The binder covered an exposed strand of a DUF6933 domain-containing protein from Capsulimonas, together with the loops and the partly hydrophobic helix surfaces around it.

Target sequence: MGMTPEDVAITLPSTSALGDWYANILFTRPEQIVLCVSEKSRLCVLITAKDADTIAQRIEDAIIEILREIGVADSQIQSEKARMAPLAYGATTDAPAMRSVIGSMTEYTKNLDFFLEAEELTLPEIARKMSDMICGPLQYARPTEAAKKLLAEA

Starting design, a 66-residue minibinder: MEIEFPFVIGPGAPNRPPGYAPFPDPDVEDPDLYTVFVFDRNGNILKKFTSEDLDEAERQAREFLQ

This is the structural model for those sequences.
């Protein structure tokens, strides 16, 4: 009797308080954008798509920055950074929880179009505004509030 | 814009399967070409597929992983 991929998928849960991050490249102009959304808090970050070799590090940097901007204490940020290491890549699954995150990503993608046309906001500013919108999967809490709570309870 | 190729980044589980996603490739100068990268769990690039058609490059990536 051998193990199957499904048997091996009984894996350790994510060590990070905000869970794993779901990322997708958006083919915007003049530069492509990577949208990343936290599994548990639905915080989003936005970075320009460049160089695939550095994408995980740049996503981590953006995560740390939004946590600072919403007022998370530096000690909590450093603890989450430690829980996120080592960053790893993976395929998505067809799990119900993942489908909910993709729904949030779809909503963020629609909102992003609106903010990009305004031309007044940087990607971090847009991500900050979108992360403060009411989120149905969080029972209408804001992702910024959910992130602070998760980090305080870690 | 649609969510077509999501991938996951986070603290690794030892047995996460490899994934794939499109990204700009600095080695490909033609702006009309798309490149889909296949990654292992550590972010090492296992393979890349370049095509004028993003769906074709994705299909090649899926076949590689099967």
């Amino acid at each position: 009797m051998g193990m199957t991929p499904e048997d091996v998928a009984i894996t350790l849960p994510s060590t990070s308080a905000l869970g794993d991050w779901y990322a997708n490249i958006l083919f915007t102009r003049p530069e492509q954008i990577v949208l990343c959304v936290s599994e548990k808090s639905r915080l989003c970050v936005l970075i320009t798509a460049k160089d695939a070799d550095t994408i995980a590090q740049r996503i981590e940097d953006a995560i740390i920055e939004i946590l600072r901007e919403i007022g998370v204490a530096d000690s909590q940020i450093q603890s989450e950074k430690a829980r996120m290491a080592p960053l790893a890549y993976g395929a998505t699954t067809d799990a119900p929880a993942m489908r909910s995150v993709i729904g949030s990503m779809t909503e963020y993608t629609k909102n992003l179009d609106f903010f990009l046309e305004a031309e007044e906001l940087t990607l971090p500013e847009i991500a900050r505004k979108m992360s403060d919108m009411i989120c149905g999967p969080l029972q209408y809490a804001r992702p910024t509030e959910a992130a602070k709570k998760l980090l305080a309870e870690a | 814009m649609e969510i077509e190729f999501p991938f996951v980044i986070g603290p690794g589980a030892p047995n996460r399967p490899p994934g794939y996603a499109p990204f700009p490739d600095p080695d490909v100068e033609d702006p009309d070409l798309y490149t889909v990268f296949v990654f292992d769990r550590n972010g090492n690039i296992l393979k890349k597929f370049t095509s004028e058609d993003l769906d074709e490059a994705e299909r090649q990536a899926r076949e590689f992983l099967q």

All structures and binding effects described here were predicted by computation; none was measured in a laboratory.

In the starting design, the binder's first strand, Phe7 to Ile9, paired through its backbone with the target's Trp21, Ala23 and Gly90. The binder's N-terminal loop lay against the target helix bearing Ile102 and Thr109, while its Pro22, Phe23 and third strand covered the target's Ile25, Phe27 and Ala52. Each design was made from, and compared with, the best one so far, called the template.

P18S appeared beneficial to predicted binding and gave the new template. Both proline and serine only grazed the target's Ala91 from this binder loop. Elsewhere, the binder's Met1 gained the target's Leu112 and Asp113, while its Ile9 lost Ile59. Serine may have let the loop relax, but its own contacts did not explain the gain.

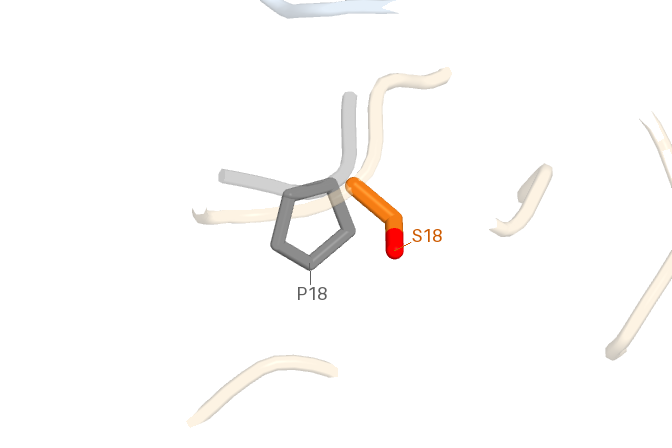
P18S, with no target residue close enough to draw; close-ups show the old side chain in gray, the new one in orange and target residues in blue. Dashes in these pictures mark polar contacts in a single prediction; the description keeps to bonds found in a majority of the models.

With R41S, predicted binding went down, and the template was kept. The binder's Arg41, in a loop, had rested against the target's Ala88 and made a backbone hydrogen bond with Tyr89. Serine hardly reached either. The long arginine side chain probably helped hold the backbone where that bond could form.

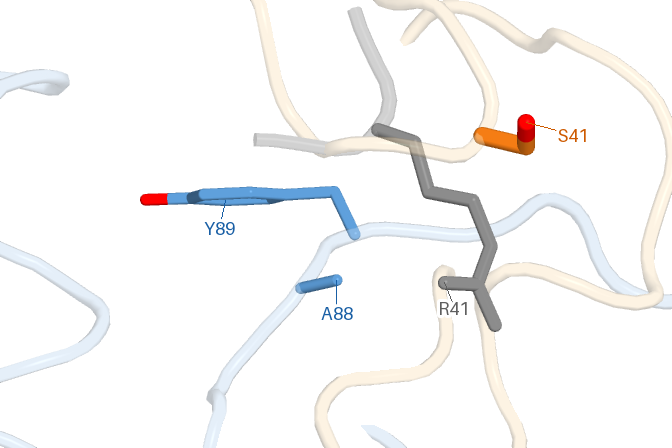
R41S beside the target's Ala88 and Tyr89.

G19V rendered the binder more potent in the prediction and was carried forward. The loop glycine had only brushed the target's Gly90 and Ala91, whereas valine sat against Tyr89 and Gly90. The binder's Ile45 also reached the target's Ala52 and Asp53. A nonpolar side chain plausibly covered surface that glycine had left open.

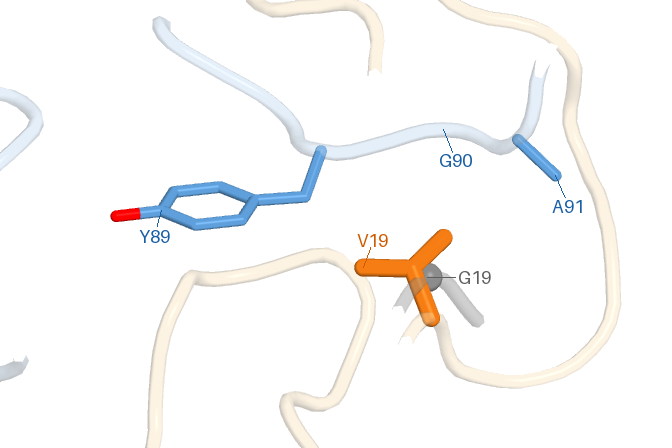
G19V beside the target's Tyr89, Gly90 and Ala91.

E2R/F23Y appeared detrimental to computed binding and was dropped. In the binder's N-terminal loop, arginine kept glutamate's backbone hydrogen bond to the target's Asn24. The binder's Phe23, in another loop, had nestled among the target's Ile25, Ala49, Ala52 and Ile55; tyrosine instead lay against Phe27, with a backbone hydrogen bond to Gln32. Its hydroxyl may have been unwelcome in that hydrophobic patch, although neither substitution was tested alone.

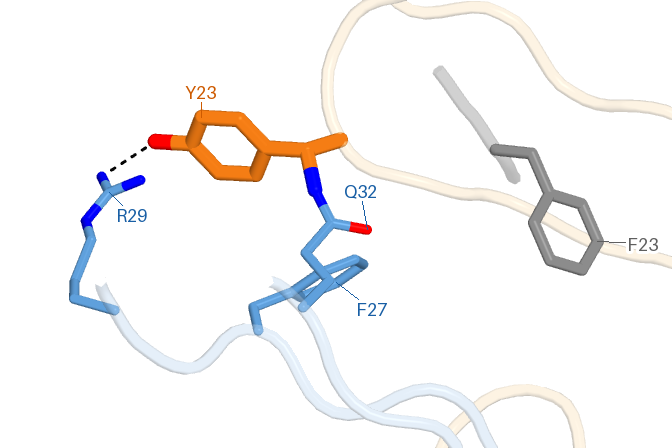
F23Y near the target's Phe27, Arg29 and Gln32, with the old binder laid onto the new pose.

Under P6S/F7M, modelled binding fell sharply, so the template stood. Serine preserved the loop proline's contact with the target's Thr92. On the binder's first strand, methionine retained the backbone pairing with the target's Ala23 and the contact with Tyr89, but lost phenylalanine's packing against Ala23. The binder's Glu2 and Glu4 also lost their backbone hydrogen bonds to the target's Asn24. Replacing a rigid proline and a flat ring with flexible residues may have loosened the segment, though the blame could not be divided.

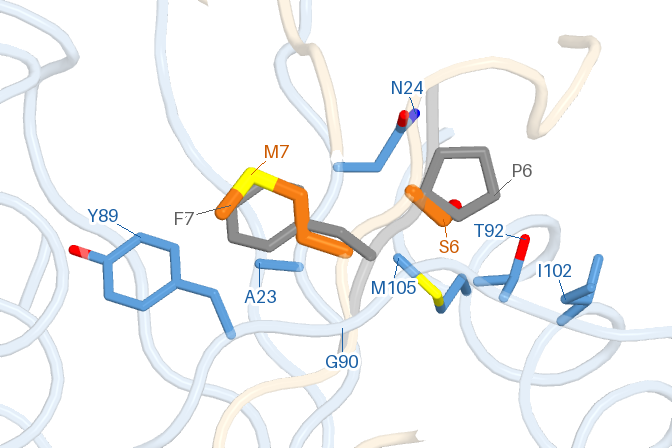
P6S/F7M among target residues including Ala23, Asn24, Tyr89 and Thr92.

P31E made the binder a more potent one by prediction and entered the template. Neither residue at this loop position touched the target consistently, so the contacts offered no explanation. An effect on the binder's own conformation or charge was possible.

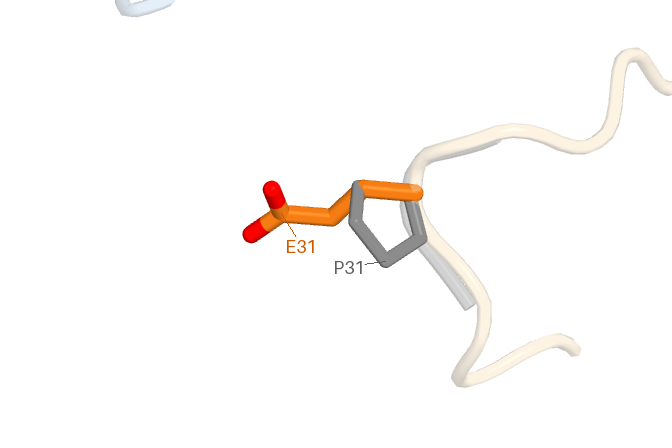
P31E, with no target residue near enough to be drawn.

G10I appeared severely detrimental to predicted binding and was discarded. The binder's Gly10, just past the first strand, had shared a backbone hydrogen bond with the target's Ala88. With isoleucine, the complex could no longer be modelled with confidence. The chain probably passed too close to the target to admit a branched side chain, or needed a bend that glycine makes easily.

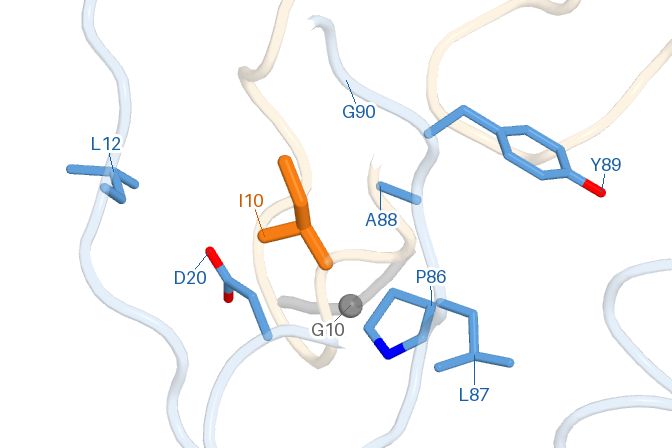
G10I among target residues including Asp20, Leu87, Ala88 and Tyr89.

What P24A did to computed binding was to lower it, leaving the template unchanged. The loop proline had lain against the target's Ala49 and Lys50. Alanine kept the Lys50 contact and made a backbone hydrogen bond with Ala49, but the binder's Pro11, Ala13 and Pro14 lost contacts with the target's Ala85, Ala88 and Gly90, respectively. The ring's shape and stiffness may have been worth more than the new bond.

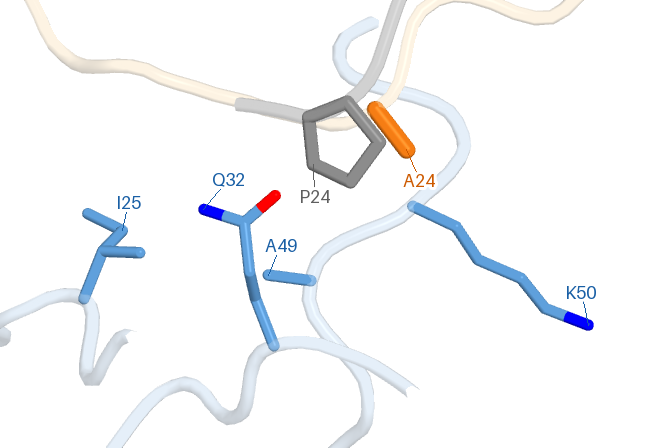
P24A near the target's Ile25, Gln32, Ala49 and Lys50.

P11A rendered the binder far less potent in the model and was not kept. In the loop after the first strand, proline had touched the target's Met84 and Ala85, while alanine reached only Met84. The binder's Arg41 also slipped off the target's Ala88. The penalty seemed large for these losses, suggesting that proline also set the shape of the turn beside the binder's Gly10.

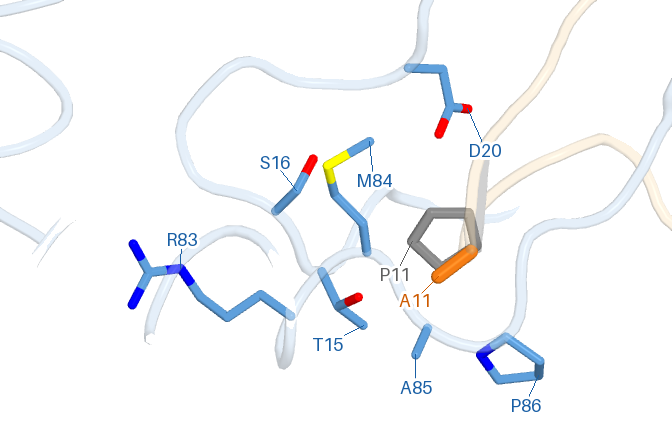
P11A among target residues including Arg83, Met84, Ala85 and Pro86.

I9E appeared strongly detrimental to modelled binding, and the template remained. On the first strand, the binder's Ile9 had paired through its backbone with the target's Trp21 and tucked its side chain against Ala56, Leu87 and Tyr89. Glutamate left the binder without a reliable placement. Burying a carboxylate among those hydrophobic groups would be costly, which likely accounted for the result.

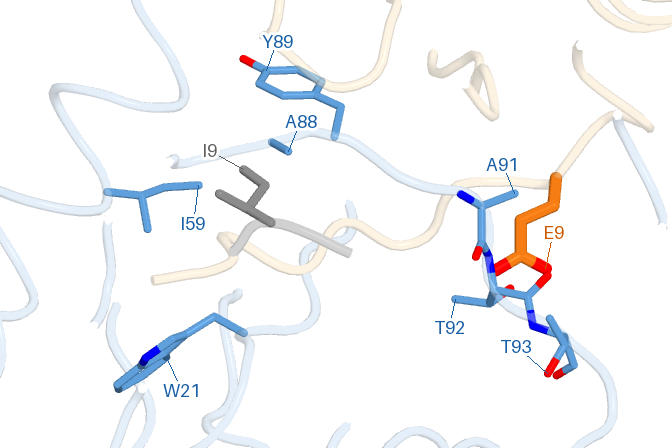
I9E near the target's Trp21, Ile59 and Tyr89, with the variant laid onto the earlier design's pose.

With V19A/D40E, predicted binding went up, and both substitutions joined the template. Alanine kept valine's contact with the target's Gly90 but gave up Tyr89. At loop position 40, aspartate and glutamate alike only skimmed the target's Tyr89. The binder's Pro17 now settled against the target's Ala91 with a backbone hydrogen bond, and its Pro6 reached Ile102. The smaller residue at 19 may have let its loop sit closer, but this design alone could not separate the two changes.

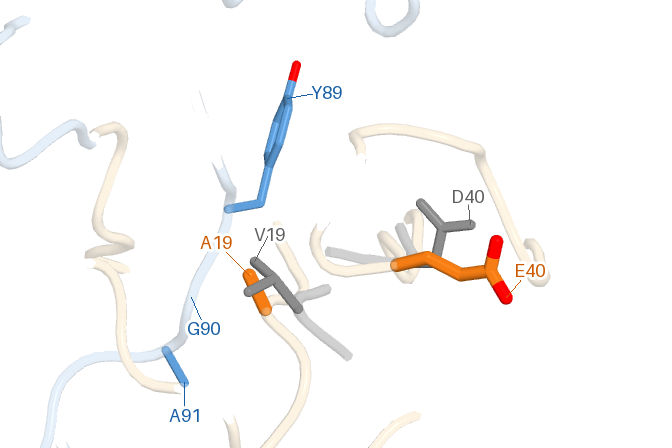
V19A/D40E beside the target's Tyr89, Gly90 and Ala91.

The reversion E40D left the binder neither more nor less potent by computation, so the template kept Glu40. Either acid made only glancing contact with the target's Tyr89. Since the extra methylene mattered so little, the preceding gain was most likely due to the binder's Ala19.

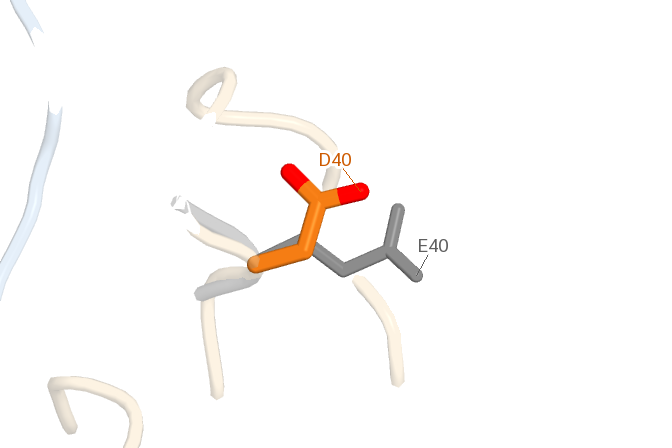
E40D, with no target residue within drawing distance.

Y34E appeared highly detrimental to predicted binding and was set aside. Tyr34, on the binder's third strand, had lain against the target's Phe27, and with glutamate no dependable arrangement of the complex emerged. A short, charged side chain was presumably a poor cover for that exposed ring, and the binder's own packing may also have suffered.

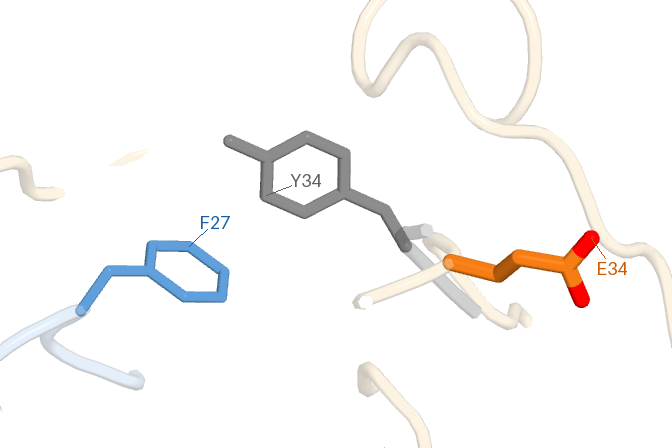
Y34E beside the target's Phe27.

Computed binding dropped steeply with G10W, and the template was retained. In place of the loop glycine and its backbone hydrogen bond with the target's Ala88, tryptophan gave a binding mode too uncertain to interpret. Together with the isoleucine result, this suggested that the position had no room for bulk, whether aliphatic or aromatic.

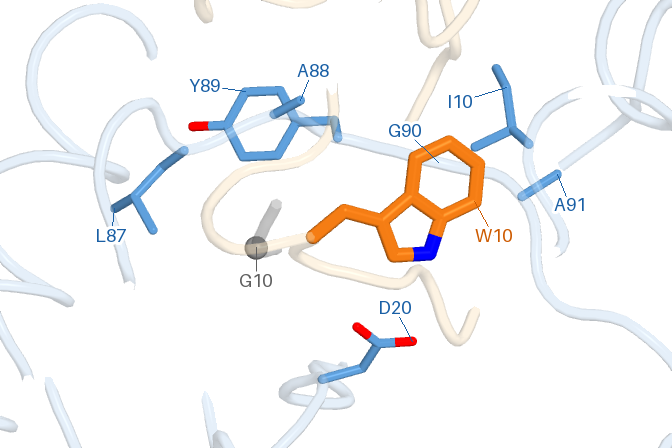
G10W among target residues including Asp20, Leu87, Ala88 and Tyr89.

The reversion S18P rendered the binder no more or less potent in the prediction, and Ser18 stayed. Both loop residues again scarcely met the target's Ala91. Serine's earlier advantage was therefore not evident in this background, perhaps because the neighbouring position 19 had changed in the meantime.

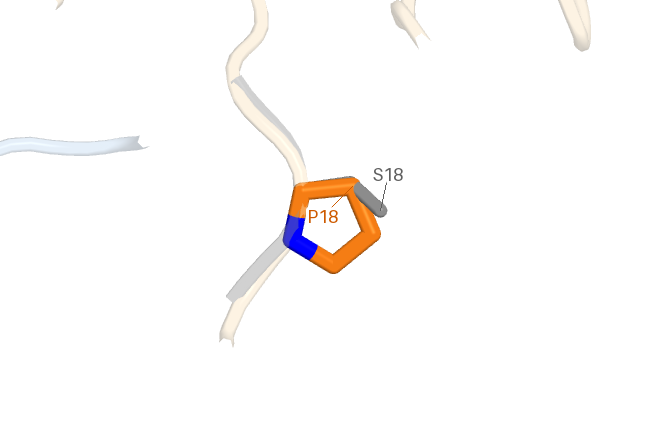
S18P, with no target residue lying close enough to show.

V8A/I9L appeared detrimental to modelled binding and was not adopted. Both first-strand positions kept their backbone pairing. Alanine still touched the target's Tyr22 but lost valine's contacts with Asp20 and Thr92, while leucine held Leu87 and Tyr89 and exchanged Ala56 for Ile59. Both substitutions removed β-branching, which favors strand conformations, and either that or the altered packing could have been responsible.

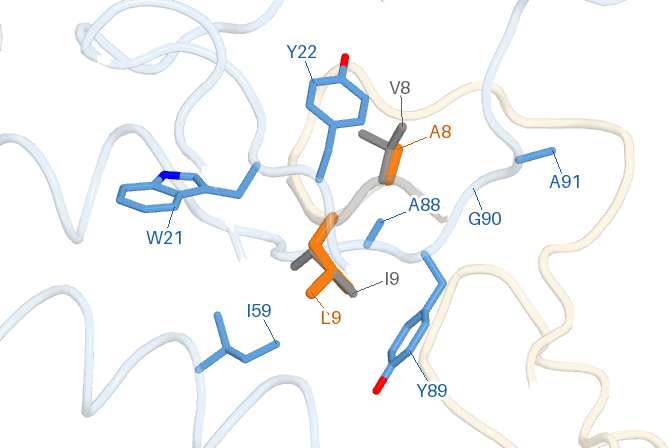
V8A/I9L among target residues including Trp21, Tyr22, Ile59 and Tyr89.

What happened to predicted binding with I9N was that it fell a long way, and the template held. Asparagine abandoned isoleucine's strand pairing with the target's Trp21 and its contacts with Ala56, Leu87 and Tyr89. In a shifted pose, it hydrogen-bonded to the target's Ser14, Thr15 and Ser16 and touched Met84, while the binder's Met1 left the target's Leu26, Thr28 and Thr109. As with glutamate, a polar group seemed incompatible with the hydrophobic site, even without a charge.

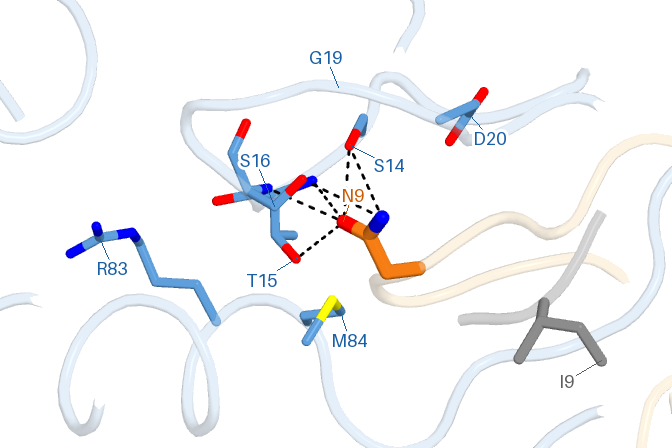
I9N near the target's Ser14, Thr15, Ser16 and Met84, with the old binder laid onto the new pose.

E4Q made the binder neither more nor less potent in the model, so Glu4 was kept. Both residues in this N-terminal loop hydrogen-bonded to the target's Asn24 through their backbone, which probably explained why removing the charge mattered little.

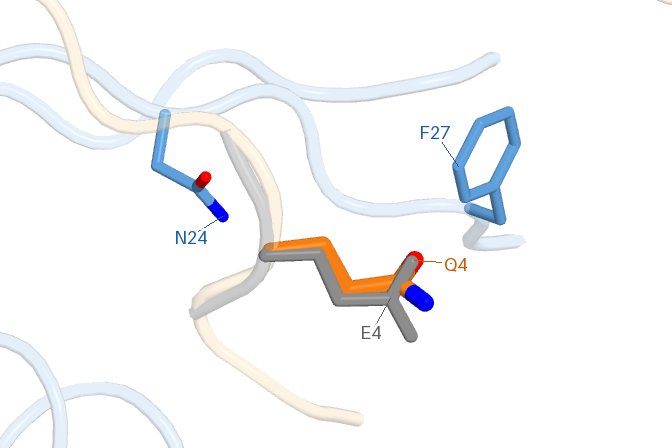
E4Q near the target's Asn24 and Phe27.

E2R/A19T appeared detrimental to computed binding and was not carried forward. Arginine again preserved the backbone hydrogen bond to the target's Asn24. Threonine added the target's Ala91 to alanine's Gly90 contact, but the binder's Pro17 lost its backbone hydrogen bond with Ala91, and its Ile9 lost Ala56. That Pro17 bond had also been absent with valine, so a branched residue at 19 may have displaced the loop. E2R, never tested alone, could have contributed too.

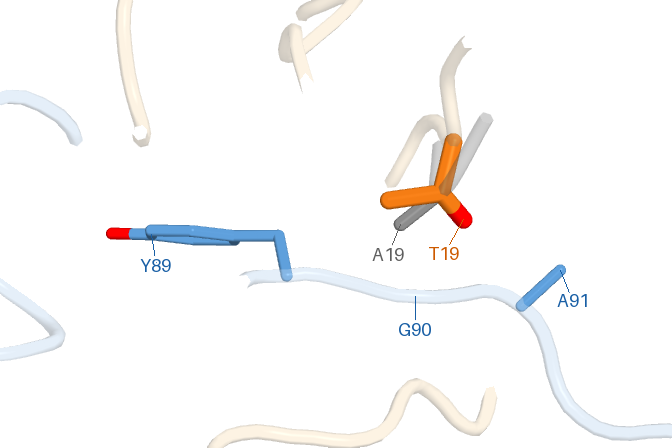
A19T beside the target's Tyr89, Gly90 and Ala91.

The best design overall was the template reached with V19A/D40E, which differed from the start by P18S/G19A/P31E/D40E. It had a confidently modelled interface and was predicted to bind far better than the starting design.

Final sequence: MEIEFPFVIGPGAPNRPSAYAPFPDPDVEDEDLYTVFVFERNGNILKKFTSEDLDEAERQAREFLQ

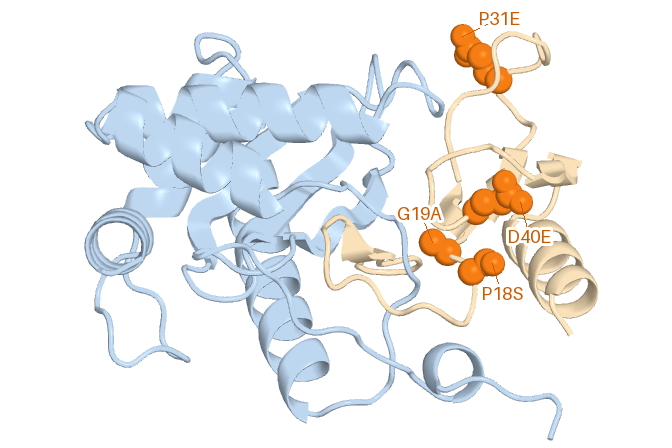
The whole final complex, with the target pale blue, the binder pale orange and the side chains that differ from the start as orange spheres.

The predictions favored a binder strand paired with the target's Trp21, Ala23 and Gly90, with a hydrophobic side chain such as Ile9 seated against the target's Ala56, Leu87 and Tyr89. Just after it, the binder did best with Gly10, bonded to the target's Ala88, and a rigid Pro11 against Met84. The binder's Pro6/Phe7 and Val8/Ile9 were best left intact, though those replacements were judged only as pairs. On the flanks, the models favored an aromatic Tyr34 over the target's Phe27, Pro24 beside its Ala49 and a long Arg41 along its Ala88 and Tyr89. Keeping the binder's Phe23 in the hydrophobic patch also looked prudent, on less direct evidence.

The gains came from the binder's loops, where the predictions favored a small nonpolar side chain at 19, against the target's Gly90, and, for reasons the contacts left unclear, glutamate at 31. Positions 4, 18 and 40 tolerated the alternatives tried in the final template. The changes to avoid, by these predictions, were polar or charged residues at 9, bulk at 10, loss of the proline at 11 and an acid at 34.